# Side-chain substitutions in a minibinder against a ubiquitin-like protease domain

The target is a ubiquitin-like protease family profile domain-containing protein from Aphidini.

Target sequence: MDISNQNQQYYLNDAVINDYMQLINTHYGSDVYVFDTFFYLNLCARGFDSVKRWARKIDLFSKKKLMFPINLKSISHWVLVCADLETKELKYLDSLHGYNINVQLKLFEYLRKIHMERVGTPFCTDQWNLKQLDNTLVPKQSNGYDCGVFVCTFAEYLARSATFNFAQSNMQWFRNLITYELHKHKIVPVDVDGDEIESFIRNVLNGQ

Starting binder: MSKEVYEFILKIAKKSKNIDEYSKYFYKELKKLSPEKKSLVLDEYGESVDEIWDAAIKLVKEFNK

Computed backbone of the complex, before any changes:
Amino acid sequence: MDISNQNQQYYLNDAVINDYMQLINTHYGSDVYVFDTFFYLNLCARGFDSVKRWARKIDLFSKKKLMFPINLKSISHWVLVCADLETKELKYLDSLHGYNINVQLKLFEYLRKIHMERVGTPFCTDQWNLKQLDNTLVPKQSNGYDCGVFVCTFAEYLARSATFNFAQSNMQWFRNLITYELHKHKIVPVDVDGDEIESFIRNVLNGQ
Amino acid sequence: MSKEVYEFILKIAKKSKNIDEYSKYFYKELKKLSPEKKSLVLDEYGESVDEIWDAAIKLVKEFNK
Repeated sequence: MDISNQNQQYYLNDAVINDYMQLINTHYGSDVYVFDTFFYLNLCARGFDSVKRWARKIDLFSKKKLMFPINLKSISHWVLVCADLETKELKYLDSLHGYNINVQLKLFEYLRKIHMERVGTPFCTDQWNLKQLDNTLVPKQSNGYDCGVFVCTFAEYLARSATFNFAQSNMQWFRNLITYELHKHKIVPVDVDGDEIESFIRNVLNGQ
Repeated sequence: MSKEVYEFILKIAKKSKNIDEYSKYFYKELKKLSPEKKSLVLDEYGESVDEIWDAAIKLVKEFNK
């Protein structure tokens, strides 16, 4: 039986993505914090003051990574920005391999301001690199609807510091896994070689 | 916006065919800056991100009409 053969919702909405990012925060919270999709919307529409109390209970700058799922509204496309606090890199991750420096600059402004707000010292701007990861490092989407699955999978891999080893051909399996994880309220890390991803997920789904 | 930031975005806009290409060249030009100039550009940019972005869009369009 192939449970991935059903007529799937092609475009993941922000509610599904937000729920998944909450699972990541629950499972990996000592190392990472993932903002939800409303954060960036509020930052853009209402400025820093509207979000300066966001995640107030989280010690943001004690984390290894801060992650921001971003909806590019004009093209209905999900991307991920990852602030790697260990390497001081602000990485833009786009499964369509596009570029958007404005998103990164707005988030960098947020990091600079929230650092002053929460820590009380200037942000070390000269040590940071704003970065688009090389295309060879970012799995490429080959359709118009899997961007949300890529963003969720990027975030989970980054949360455990894993190297991306998946491709477009794995996205239906990750989509089914995300549904399972949301139902079970837990993350099941796919910590296997790329050629074993499908069989690993199949075993997880069949052994429920 | 400061003269230095304006000259920085102007340099990039001149060689960009569209806003995606502008973003690509922005990364390259930022890497060329000394640490002091990078900090100045990013700090000044951070105070006026939307304004500078709108100016960049306008410049790219003007150089390609």

All structures and binding effects here are computed estimates that await experimental confirmation.

## 1. L59Y

Modelling says L59Y greatly weakens the interface relative to the parent, the best design so far, which here is the starting binder. L59, in binder helix 4, has no stable contact with the target, yet with tyrosine there the binder cannot be placed reliably. The contacts do not explain this; the larger ring may disturb the binder's own fold.

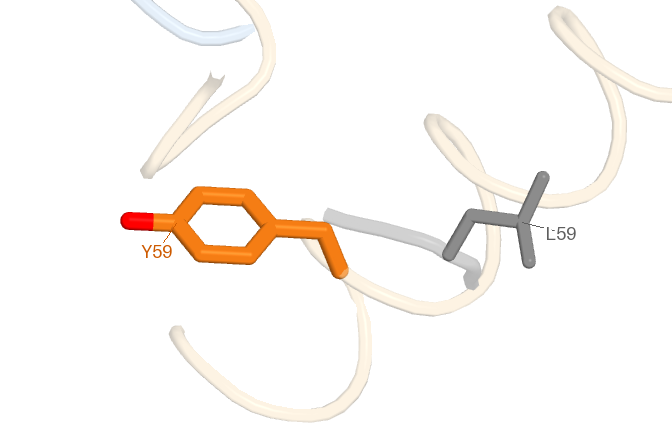
L59Y is laid onto the parent's pose, with the old side chain gray, the new one orange and no target residue near enough to appear in blue. Dashes in these pictures mark polar contacts in a single prediction; the description keeps to bonds found in a majority of the models.

## 2. E47A

The binder bearing E47A is predicted to stick about as well as the parent, which is retained. E47, in binder helix 3, only grazes target R112, and alanine makes no lasting contact. The glutamate apparently contributes little.

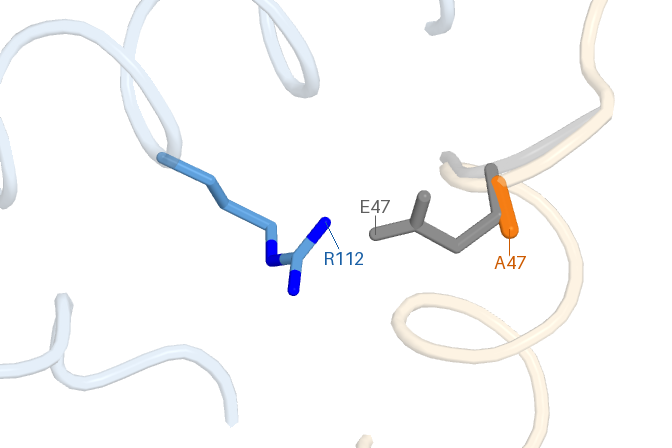
E47A is shown with target R112.

## 3. L42Q

Once L42Q is introduced, the predicted interaction weakens. L42, in binder helix 3, rests against target F108 and T125. Glutamine keeps the F108 contact and hydrogen-bonds to the backbone of target T125 and W128. Binder E47 gains contact with target R112, while binder K38 stops packing against target D126. The new hydrogen bonds probably do not repay the cost of burying an amide beside an aromatic ring.

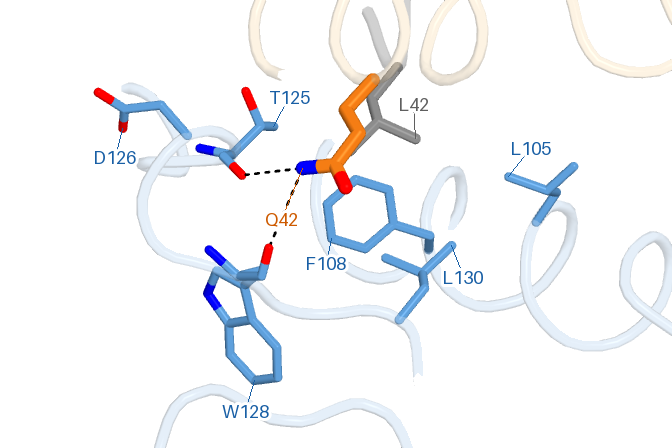
L42Q is shown with nearby target residues, including F108, T125 and W128.

## 4. Y27F

After Y27F, the predicted affinity is much lower. Y27, in binder helix 2, lies against target Y99, I101, Q104, L130, K131 and Q132, and hydrogen-bonds to Q104. Phenylalanine lacks only the hydroxyl, but the variant has no dependable binding pose, so the cause remains uncertain.

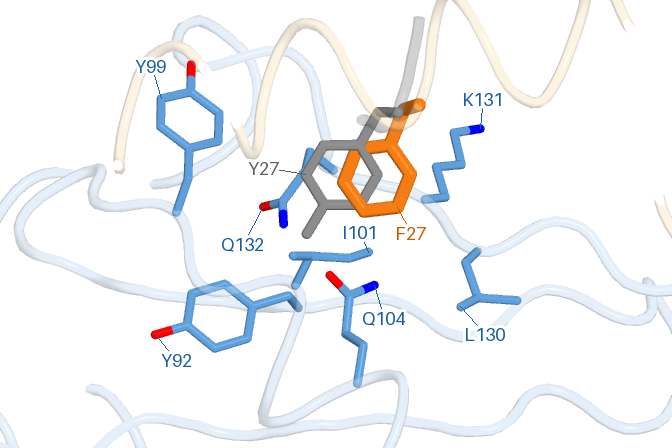
Y27F is shown with nearby target residues, including Y99, I101, Q104 and L130.

## 5. S39H

Predicted affinity after S39H stands below that of the parent. S39, in binder helix 3, touches target D126. Histidine reaches target T125 as well, but neighbouring binder K38 loses its packing against D126. The ring may crowd a spot better suited to a small residue.

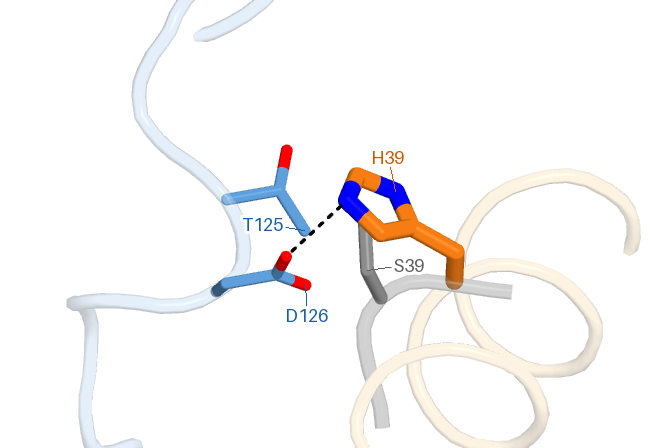
S39H is shown with target T125 and D126.

## 6. S23Y

The calculation indicates that S23Y severely weakens the interface. S23, in binder helix 2, nestles against target Y99, N100 and I101 and hydrogen-bonds to the I101 backbone. With tyrosine, no reliable complex emerges. A serine this close to the target's main chain probably leaves no room for a ring.

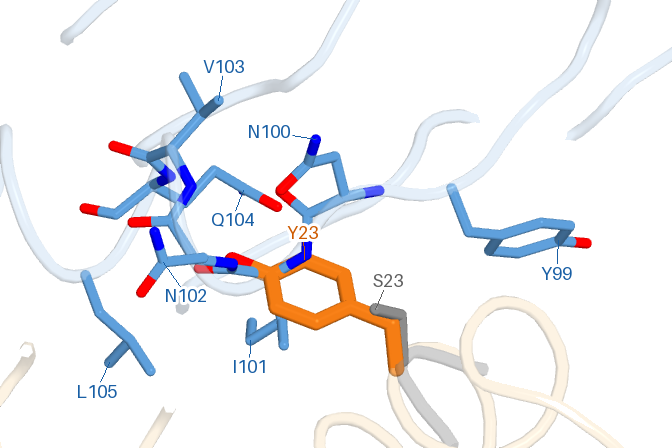
S23Y is laid onto the parent's pose near target Y99, N100, I101 and their neighbours.

## 7. W53R

The binder bearing W53R is expected to stick less well than the parent. W53, in binder helix 4, covers target I101 and N102, whereas arginine keeps only N102. A flexible, charged side chain is likely a poor replacement for a broad indole against isoleucine.

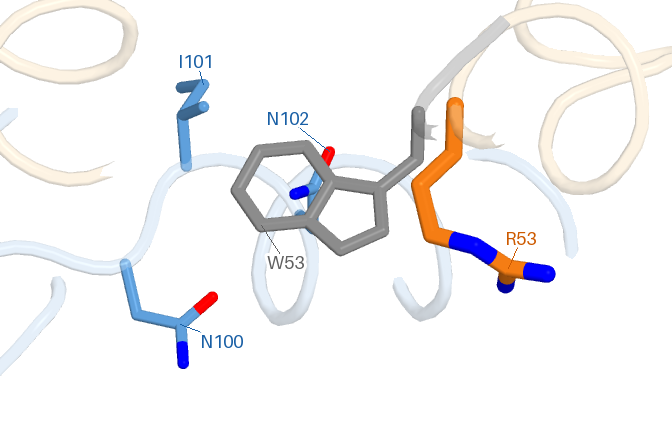
W53R is shown with target N100, I101 and N102.

## 8. Y27L

With Y27L in place, the computed interaction strengthens, and this variant becomes the parent. Leucine keeps tyrosine's contacts with target Y99, L130 and K131 but gives up I101, Q104 and Q132. Binder S23 gains a hydrogen bond to the target Y99 backbone, while binder D43 loses one to target T125.

The hydrogen bond to Q104 is evidently dispensable, so its loss alone cannot account for Y27F. A compact aliphatic group may let helix 2 settle better than either ring does.

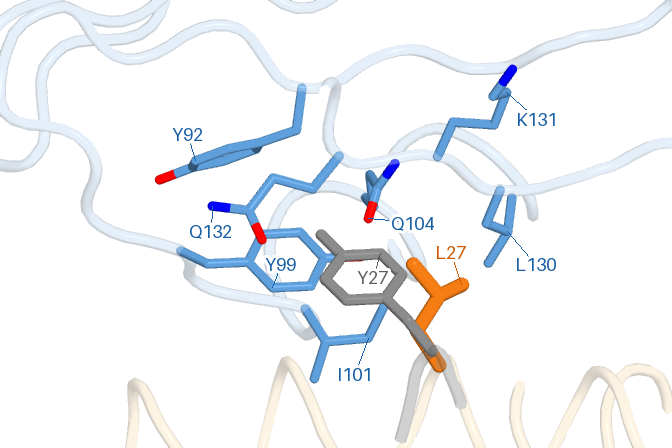
Y27L is shown with nearby target residues, including Y99, Q104, L130 and K131.

## 9. G46K

After G46K, the modelled affinity is far lower. G46, in binder helix 3, just brushes target E109 and R112. Lysine could in principle pair with E109, but the variant finds no convincing pose. There may be too little space for a long side chain.

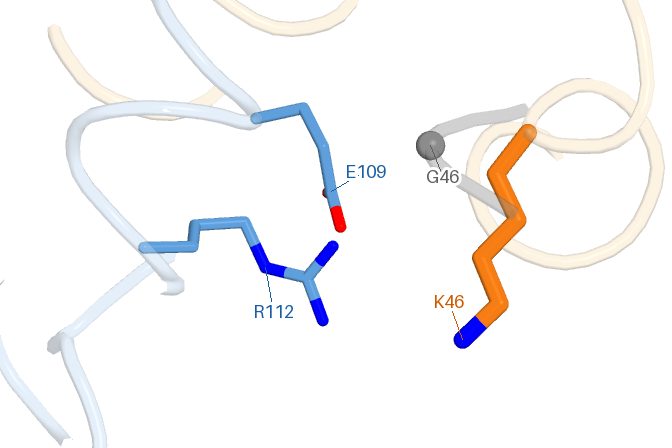
G46K is laid onto the parent's pose beside target E109 and R112.

## 10. I19N

Predicted affinity after I19N falls far below that of the parent. I19, in binder helix 2, makes only glancing contact with target Y99 and N100, yet asparagine leaves the binding pose uncertain. Such light contacts do not explain the loss. Isoleucine may support the binder's hydrophobic core, a role for which a polar amide is ill suited.

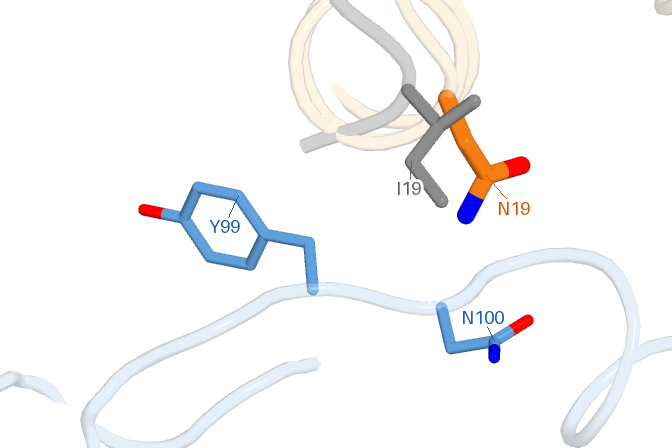
I19N is shown with target Y99 and N100.

## 11. W53R

Modelling says W53R, now on the parent carrying L27, greatly weakens the interface. Arginine again keeps target N102 and loses I101. Binder L27 shifts from target K131 to I101, and binder S23 loses its bond to the target Y99 backbone. Binder D43 regains its hydrogen bond to target T125, and binder V49 meets target E109. These gains apparently cannot replace tryptophan's cover over I101.

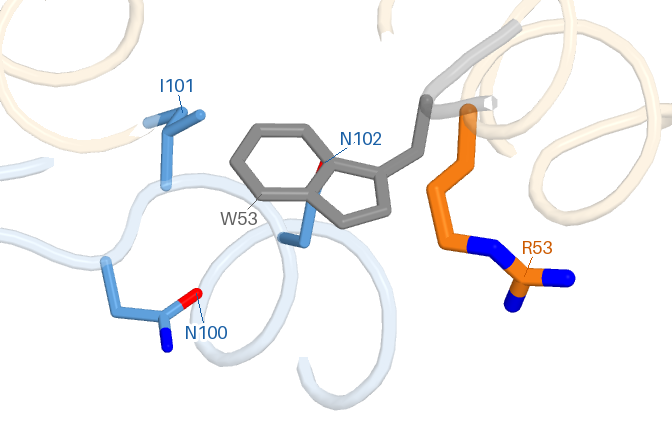
W53R is shown with target N100, I101 and N102.

## 12. G46E

The binder bearing G46E is predicted to stick far worse than the parent. Glutamate might complement target R112, which glycine only skims, but again no trustworthy pose results. Since both charges fare badly, the likelier problem is size or the loss of glycine's backbone freedom.

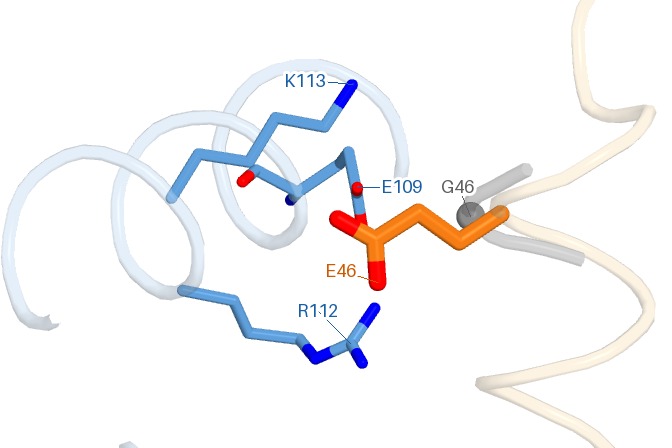
G46E is laid onto the parent's pose beside target E109, R112 and K113.

## 13. F26L

Once F26L is introduced, the predicted interaction weakens sharply. F26, in binder helix 2, presses against target I101 and L105, and the leucine variant cannot be positioned with confidence. Hydrophobicity alone seems insufficient: the ring's reach and flat face may be needed to span both residues.

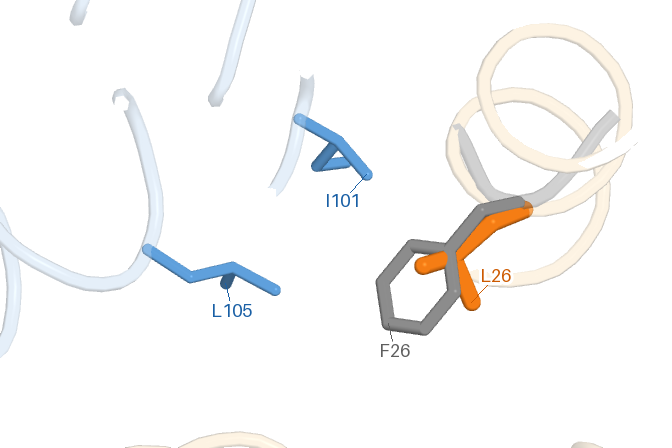
F26L is shown with target I101 and L105.

## 14. S23K

After S23K, the expected affinity is much lower. In this parent, binder S23 hydrogen-bonds to the backbone of both target Y99 and I101. Lysine yields no settled pose, probably because it is too long to reproduce those close-range bonds.

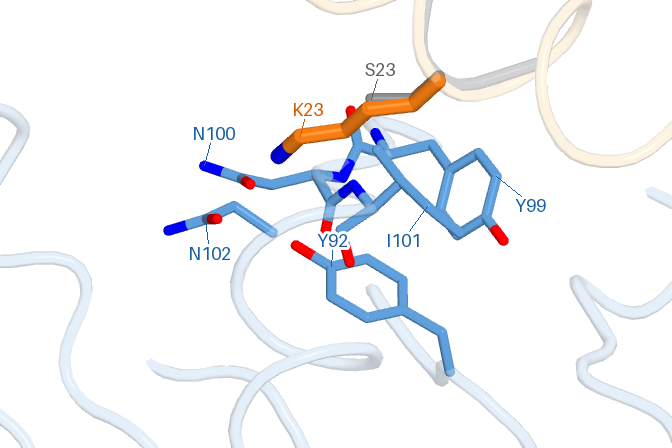
S23K is laid onto the parent's pose near target Y99, N100, I101 and their neighbours.

## 15. S23F

Computed affinity after S23F stands far below that of the parent. Phenylalanine removes the small hydroxyl-bearing side chain that fits against target Y99, N100 and I101, and the pose is again unreliable. Tyrosine, lysine and phenylalanine differ in chemistry but all outsize serine, which suggests a steric limit.

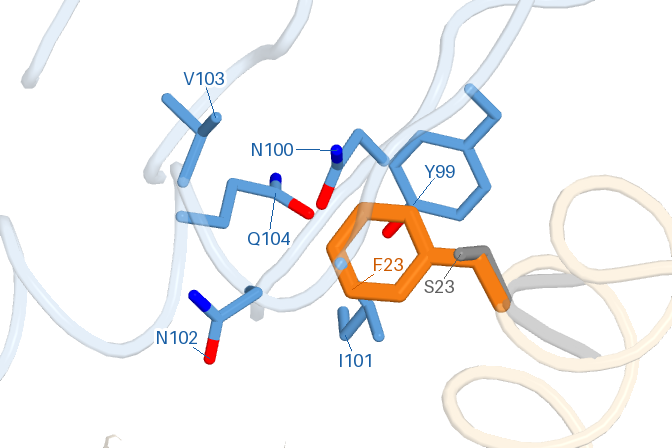
S23F is laid onto the parent's pose near target Y99, N100, I101 and their neighbours.

## 16. E47G

The calculation indicates that E47G strengthens the interface, and the variant becomes the parent. Binder E47 has no persistent target contact here, whereas glycine's backbone hydrogen-bonds to target E109. Binder K38 and S39 gain hydrogen bonds to the target D126 backbone, and binder L27 trades target K131 for I101. Binder D20 and S23 lose their bonds to the target Y99 backbone.

Alanine made little difference on the earlier parent, so removing the charge is probably not the whole story. Glycine's flexibility may let helix 3 seat more closely.

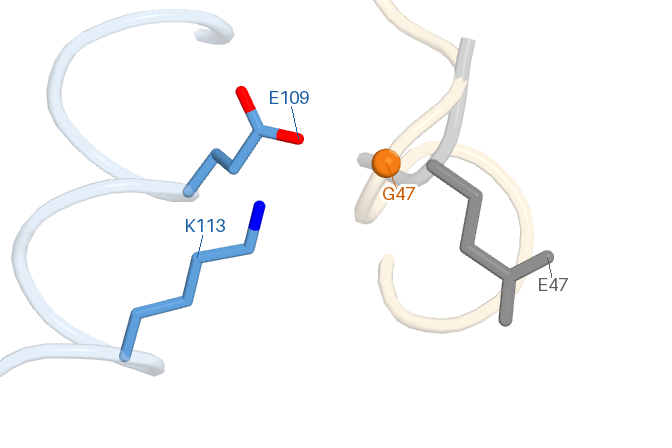
E47G is shown with target E109 and K113.

## 17. D43E

The binder bearing D43E is predicted to stick better than the parent and replaces it. D43, in binder helix 3, forms a salt bridge with target R112 and both touches and hydrogen-bonds to target T125. Glutamate keeps the T125 interactions and lies along R112 without the salt bridge. Its extra methylene may give a closer fit or a less strained hydrogen bond.

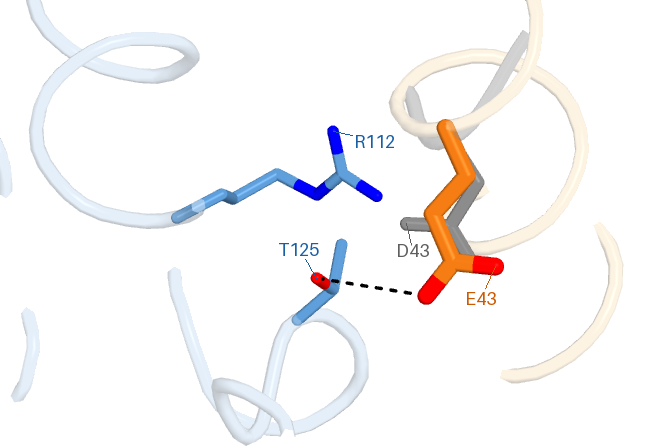
D43E is shown with target R112 and T125.

## 18. Y22F

With Y22F introduced, the modelled interaction weakens greatly, and the parent is retained. Y22, in binder helix 2, sits firmly against target I101, which phenylalanine scarcely reaches. Binder L27 slips from I101 to target K131, binder L30 loses target L130, and binder S39 stops packing against target D126. Binder S23 regains its bond to the target Y99 backbone. The hydroxyl has no evident partner on the target, so it may act by holding the ring in position.

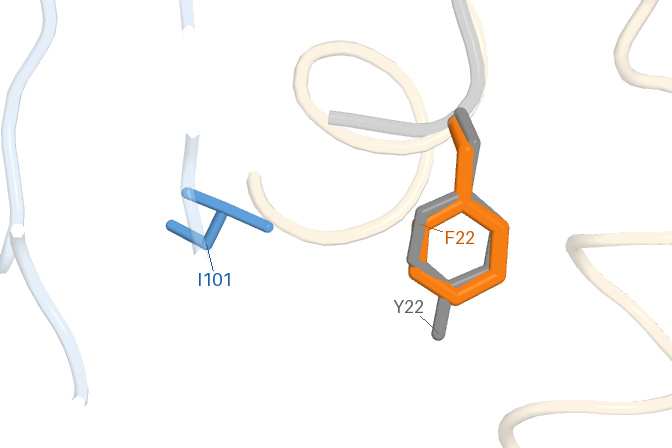
Y22F is shown with target I101.

## The final design

The best design carries Y27L, E47G and D43E. It has a confidently modelled interface and is predicted to bind far better than the starting binder.

Final binder: MSKEVYEFILKIAKKSKNIDEYSKYFLKELKKLSPEKKSLVLEEYGGSVDEIWDAAIKLVKEFNK

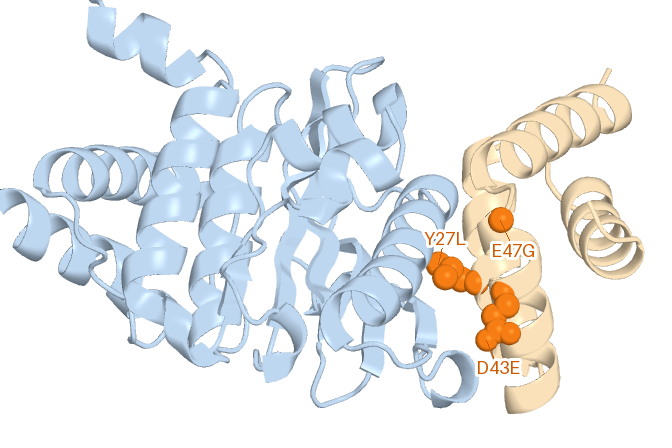
The final complex has the target in pale blue, the binder in pale orange and the side chains changed from the start as orange spheres.

## What the target wants

The predictions favor hydrophobic cover around target I101 and L105, with binder Y22, F26 and W53 kept as they are. Binder position 27 does best with leucine against target Y99, I101 and L130, and position 42 with leucine against target F108, T125 and L130. Binder Y45 and V49 also cover L105, and binder D50 forms a salt bridge with target K106, though these three are untested.

Close approaches favor small residues: serine at binder positions 23 and 39, and glycine at 46 and 47. Glutamate at binder position 43 suits target R112 and T125, while binder K38, also untested, hydrogen-bonds to target N129 and the backbone of D126 and W128.

The predictions argue against bulk at binder positions 23, 39 and 46, and against polar replacements for L42 or W53. Even conservative aromatic substitutions can be costly, as can changes at binder I19 and L59, which have little or no contact with the target.